The target is a DUF6678 family protein from Flavobacteriaceae.

Target sequence: MNRSKAIIEEIKDLYRNIDASQLSEAAAYRYLTQHDPDIVQYKEKIVKIVQERGLGSYMNTTKWLKLQKAMAKLPFEPAYLEKLITDKEFRYANVVTKNNTSLGNWAPYYMEGMPLFFAIEYLVIIPRYVSYVGRLVKGKTKDISKEIEEVMKINNIPFEKDAQDNFVVFGYK

Starting nanobody, numbered sequentially along the chain: QLQLVESGGGLVQAGGSMRLSCAASRNIRLFDVGWHRQAPGKQRELVAKIFNDVTDYADSVKGRFTISRDNTKNTVYLQMNSLKVEDTAVYYCAARRFGLPEEYWGQGTQVTVSS

Predicted starting complex, target first:
């Protein structure tokens, strides 16, 4: 059974006003962040930290959803590394991404996919993937930087490049 | 807030069975709940986890252990069969609320498997 489907069914059951078969991802996200007491409390903590740090907001729910949907349609789903507002530091600062062998999970089910959008300080998207094409064929690096840049441009998503040529998308800066 | 209390541990002979319980202080329907274990001198490892009816198991326990839940009692169970000496550990219940990073942990229950 798909965990994401199970999560949606439990949300529908718990709140009674949600028909998961008819609910857009945007509406589901909005309902959770407005009515789930645990998520509301978490969001209040995030807002306080953002204010204390004097950060400005650079993304909104609509832009995150557009990015999320676009990444799922690329030739492969790129891996990403997140820094949450609640993290003291970026835990992946020493990770070498040149030979990345991981793919990303861009699903909208915030335990098995992307974090809750309001909690993302920034996201480091790795455009390279070393695939393994069978036992006798060593991995080949694929690079979708051009496709990612097009996604960012079409959706008006600001980004920077890091020293390893990864894409950095700031929720707050 | 969520409090977790484990019970059911103890001494058992190899080949035997034991059931652990993890009682939660509130409704756990939107929680991913798991059992972890830590043997002396080793790292804590995931044994089994459950969300709704979806379960996952460590390879070392597949076919021998079964995780289940009773939402009316806010309780998660670990049925352990065909126990081996290497299953000796402190077993911890842990839970994470859907969409949130915070983990809640019980204090653990000792399982000792004698040969």
């Amino acid at each position: 059974m798909n965990r994401s489907k199970a999560i949606i069914e439990e949300i529908k059951d718990l709140y009674r006003n949600i028909d998961a078969s008819q609910l857009s991802e945007a509406a589901a996200y909005r309902y959770l962040t407005q009515h789930d007491p645990d998520i509301v409390q978490y969001k209040e903590k995030i807002v306080k930290i953002v204010q204390e740090r004097g950060l400005g907001s650079y993304m909104n729910t609509t832009k995150w959803l557009k990015l999320q949907k676009a990444m799922a349609k690329l030739p492969f789903e790129p891996a990403y590394l997140e820094k949450l507002i609640t993290d003291k530091e970026f835990r992946y600062a020493n990770v070498v991404t040149k030979n990345n062998t991981s793919l990303g999970n861009w699903a909208p089910y915030y335990m098995e996919g992307m974090p809750l959008f309001f909690a993302i300080e920034y996201l480091v998207i790795i455009p390279r993937y070393v695939s393994y094409v069978g036992r006798l064929v060593k991995g080949k690096t694929k690079d979708i930087s051009k496709e990612i840049e097009e996604v960012m441009k079409i959706n008006n998503i600001p980004f920077e490049k890091d020293a390893q040529d990864n894409f950095v998308v700031f929720g707050y800066k | 807030q969520l409090q977790l209390v484990e019970s059911g541990g103890g001494l058992v002979q190899a080949g035997g069975s034991m059931r652990l319980s993890c009682a939660a202080s509130r409704n756990i329907r939107l929680f991913d709940v798991g059992w972890h274990r830590q043997a002396p001198g080793k790292q804590r490892e995931l044994v089994a986890k459950i969300f709704n009816d979806v379960t996952d198991y460590a390879d070392s326990v597949k076919g021998r252990f079964t995780i289940s839940r009773d939402n009316t009692k806010n309780t998660v169970y670990l049925q352990m069969n065909s126990l081996k000496v290497e299953d000796t550990a402190v077993y911890y219940c842990a839970a994470r609320r859907f969409g949130l990073p915070e983990e809640y942990w019980g204090q653990g229950t000792q399982v000792t498997v004698s040969s």

All structures and outcomes here come from computation rather than experiment.

## Candidate 1: R26Y

R26Y, in the binder's CDR1, comes out behind the starting design in the prediction. R26 forms a salt bridge with target D38, which a neutral tyrosine cannot do. The lost charge is a likely cause, though the mutant has no reliable pose to inspect.

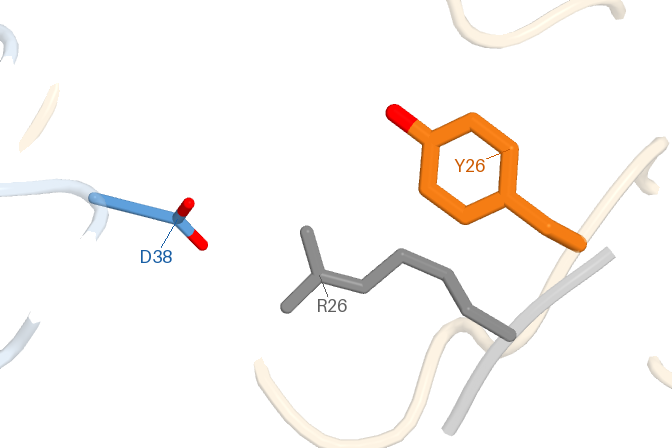
R26Y beside target D38, with the old side chain gray, the new one orange and the target blue. Throughout, dashed lines are the polar contacts of just the one model drawn; the text goes by what most predictions agree on, which may be fewer bonds.

## Candidate 2: R97W

In CDR3, R97W is predicted to diminish binding sharply. R97 pairs with target D36 and D38, whereas tryptophan brings a bulky, uncharged ring that probably suits this acidic spot poorly. The mutant cannot be placed with confidence, and the starting design remains the parent.

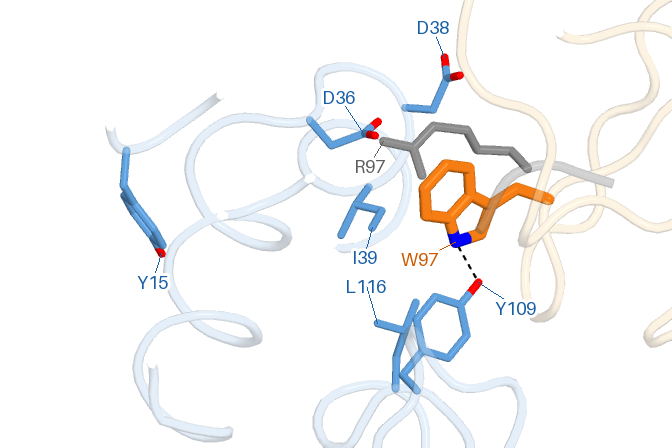
R97W among target residues including D36, D38 and I39.

## Candidate 3: L100F

L100F, also in CDR3, leaves predicted binding about the same. Leucine rests against target D38 and Y42, and phenylalanine also reaches I39 and L116. Elsewhere, the binder loses contact with target M1 and M111, and its R96 comes near the like-charged target R3. These changes may cancel out, and leucine stays.

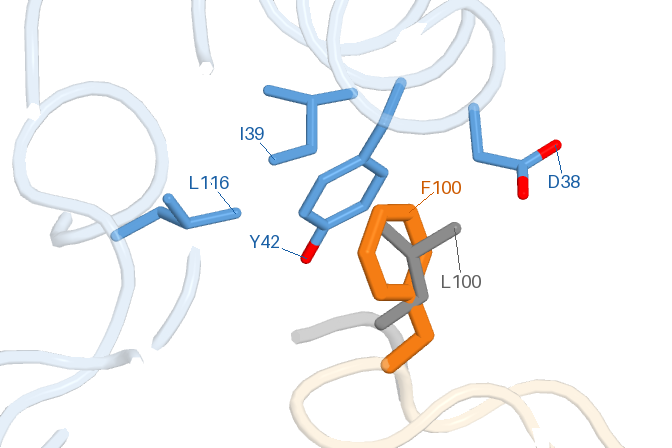
L100F with target D38, I39, Y42 and L116.

## Candidate 4: D56S and P101N

Pairing D56S in CDR2 with P101N in CDR3 puts this candidate behind the parent in the prediction. D56 has no lasting target contact, while P101 lies against target Y42. Losing that ring-to-ring packing is a plausible cost, but with two mutations and no dependable pose, the cause stays open.

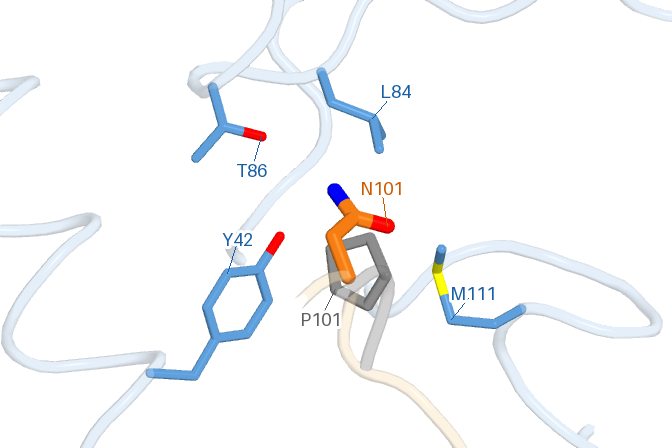
P101N with target Y42, L84, T86 and M111.

## Candidate 5: D32Y

The CDR1 mutation D32Y is predicted to boost binding. Aspartate forms a salt bridge with target R3 and touches M111, whereas tyrosine lies against target E112. Binder F98 now reaches E112 too, while binder F51 leaves target A6. A neutral ring is probably a better neighbour for that glutamate than another acid. This candidate becomes the parent.

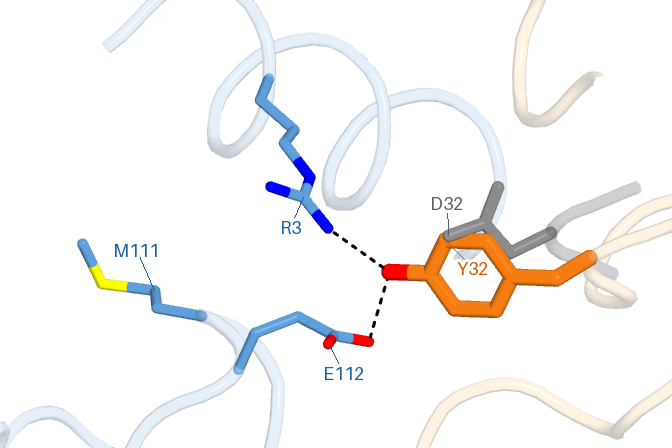
D32Y with target R3, M111 and E112.

## Candidate 6: R29Y and R97H

Together, R29Y in CDR1 and R97H in CDR3 come out ahead in the prediction. Position 29 gives up salt bridges to target E10 and D13 and only grazes I8. H97 trades the arginine's salt bridges for a hydrogen bond to target D36, and packs against D38 and I39.

The binder shifts, bringing its L100 onto target I39, while its L30 leaves target E10 and its F98 leaves target I7 and E112. A compact polar ring may fit at 97 where tryptophan does not, but neither mutation is tested alone. Both are carried forward.

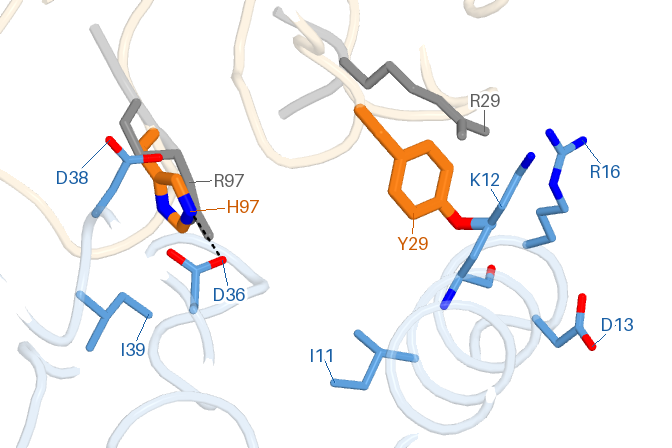
R97H and R29Y with target residues including K12, D13, D36, D38 and I39.

## Candidate 7: Y32R and P101E

The prediction puts Y32R in CDR1 with P101E in CDR3 far behind the new parent. In that parent, Y32 packs against target E112 and hydrogen-bonds to the backbone of target Y110. R32 instead forms a salt bridge with E112, while binder R96 loses its own bridge to that residue. E101 lacks the proline's contact with target Y42, and the pose moves. New contacts from binder R26 and F98 apparently do not compensate, and either mutation could be responsible.

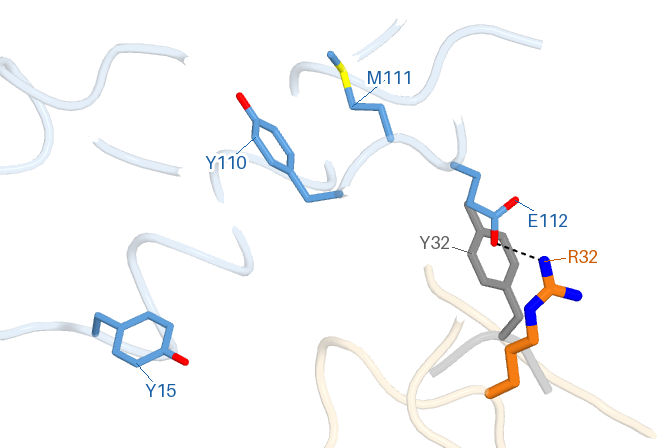
Y32R with target Y15, Y110, M111 and E112.

## Candidate 8: L100Y

L100Y is predicted to diminish binding greatly. The parent's CDR3 leucine nestles against target D38, I39 and Y42, and the mutant yields no trustworthy pose. Since phenylalanine is tolerated, the hydroxyl may be hard to accommodate in this partly nonpolar site, although that comparison involves an earlier parent.

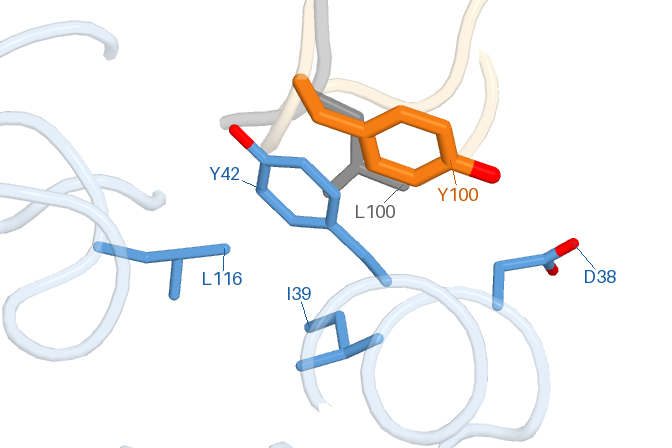
L100Y with target D38, I39, Y42 and L116.

## Candidate 9: R96K

With R96K in CDR3, the design falls behind in the prediction. Arginine forms a salt bridge with target E112, while lysine finds no stable partner. The charge is the same, so arginine's longer reach and broad guanidinium group are probably what matter.

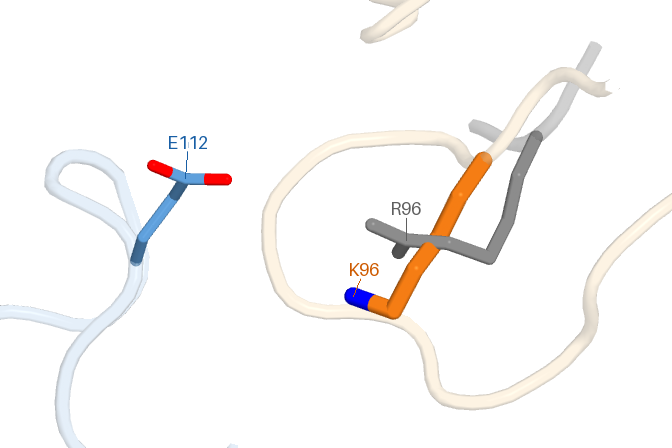
R96K beside target E112.

## Candidate 10: P101M

On its own, P101M is predicted to diminish binding. Methionine does not keep the proline's contact with target Y42, the binder shifts, and its L100 loses target I39. This suggests that proline both supplies packing and holds CDR3 in a shape that seats its neighbour.

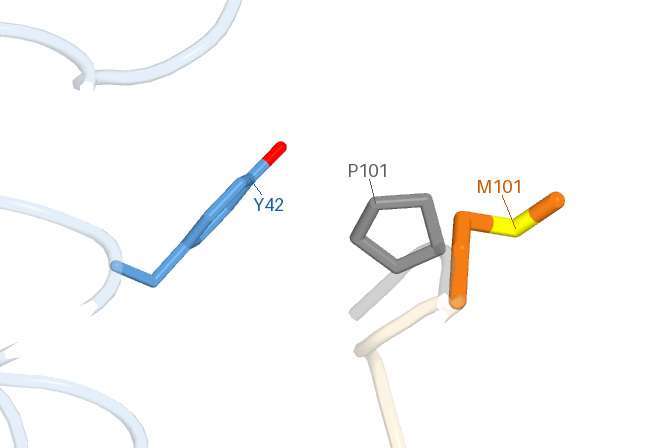
P101M beside target Y42.

## Candidate 11: N52D

N52D, in CDR2, comes out behind in the prediction. The asparagine has no persistent contact in this parent, whereas aspartate forms salt bridges with target K12 and R16. Binder L30 gains target I8, but binder F98 loses target Y109. That aromatic packing may be worth more than the new charge pairs, though the contacts do not settle it.

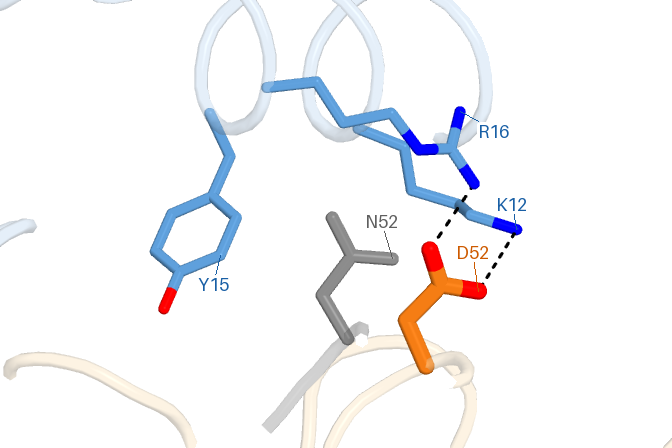
N52D with target K12, Y15 and R16.

## Candidate 12: L100S

Back in CDR3, L100S lands far behind the parent in the prediction. Where leucine covers target D38, I39 and Y42, serine only brushes Y42. The pose changes, and binder R96 loses its salt bridge to target E112. Serine seems too small and polar to fill the site.

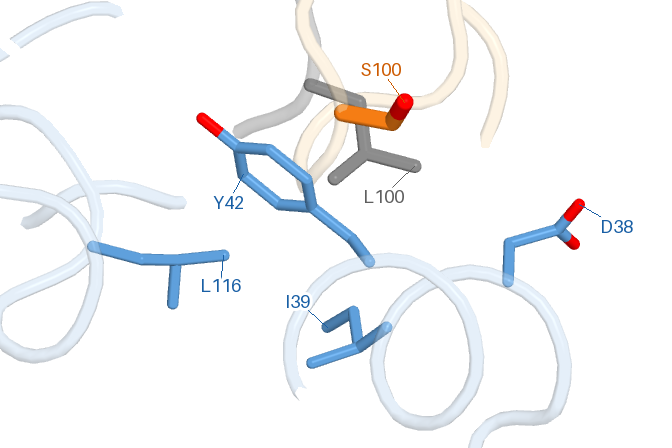
L100S with target D38, I39, Y42 and L116.

## Candidate 13: L100R

At the same position, L100R is predicted to diminish binding severely. No credible pose emerges to show what replaces the leucine's packing. Although target D38 offers a nearby negative charge, the substitutions at 100 together suggest that this site prefers nonpolar bulk against target I39 and Y42.

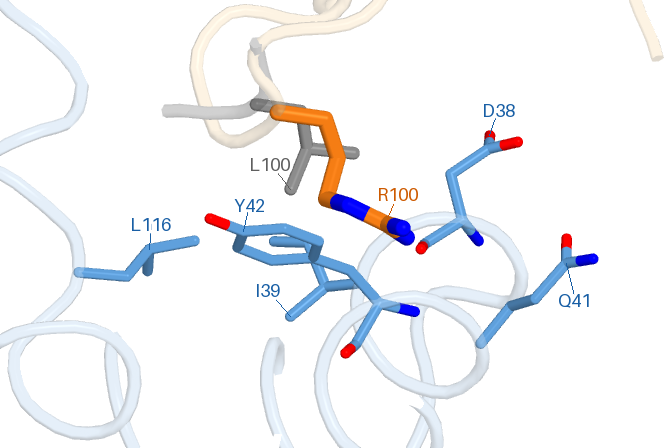
L100R laid onto the parent's pose, with target D38, I39, Q41, Y42 and L116.

## Candidate 14: N27D and V54P

N27D in CDR1 and V54P in CDR2 are jointly predicted to boost binding. Neither position holds a steady contact with the target before or after, so the contacts do not explain the gain. Loop stiffening or longer-range electrostatics might contribute. Both mutations pass into the new parent.

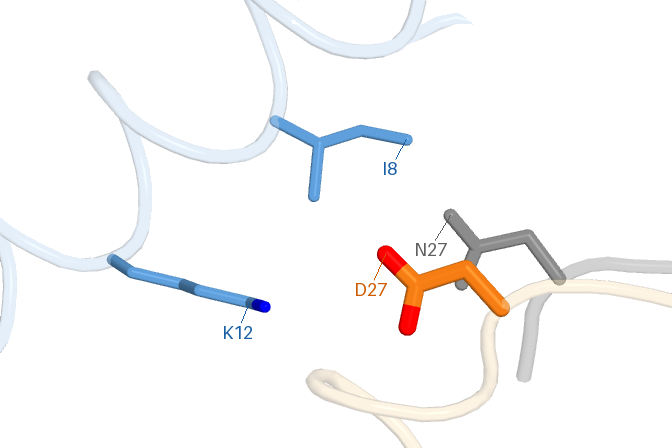
N27D with target I8 and K12.

## Candidate 15: G99Q

G99Q, in CDR3, comes out far behind in the prediction. Glycine only skims target Y109 and L116, while glutamine packs against target Y109 and Y110 and hydrogen-bonds to their backbones. Meanwhile, binder Y32 switches its hydrogen bond from the Y110 backbone to target E112, binder K49 loses its salt bridge to E112, and binder F98 leaves target L32. The added side chain appears to displace more useful interactions than it makes, and glycine stays.

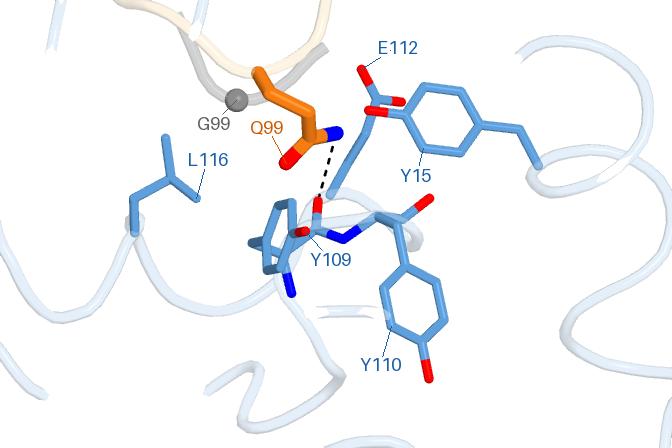
G99Q with target residues including Y109, Y110, E112 and L116.

## What the predictions favor

The best design is candidate 14, carrying N27D, R29Y, D32Y, V54P and R97H. It comes out far ahead of the start in the prediction, and its interface is modelled with moderate confidence.

Final sequence: QLQLVESGGGLVQAGGSMRLSCAASRDIYLFYVGWHRQAPGKQRELVAKIFNDPTDYADSVKGRFTISRDNTKNTVYLQMNSLKVEDTAVYYCAARHFGLPEEYWGQGTQVTVSS

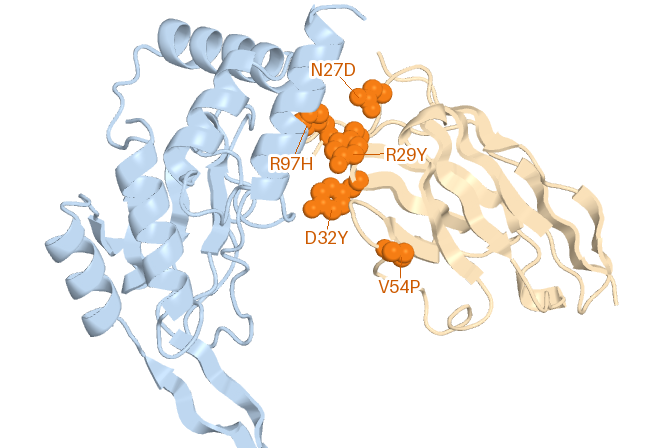
The final complex, with the target pale blue, the binder pale orange and the side chains that differ from the start as orange spheres.

The predictions favor a nonpolar CDR3 segment flanked by partners for the target's acids. Binder F98 lays an aromatic ring against target L32, Y109 and Y110, next to a glycine at 99. Position 100 calls for a hydrophobic side chain such as leucine against target I39 and Y42, followed by proline at 101. From CDR1, L30 and Y29 add packing against target I11 and K12, respectively.

Among the polar contacts, the favored arrangement has binder R26 pairing with target D38 and binder H97 hydrogen-bonding to target D36. Target E112 takes salt bridges from binder K49 and R96, along with packing from a tyrosine at binder position 32.

The predictions argue against tyrosine at binder position 26, lysine at 96, tryptophan at 97, glutamine at 99, polar or charged groups at 100, and replacing P101. They also discourage adding salt bridges or hydrogen bonds at the expense of existing contacts, as N52D and G99Q do.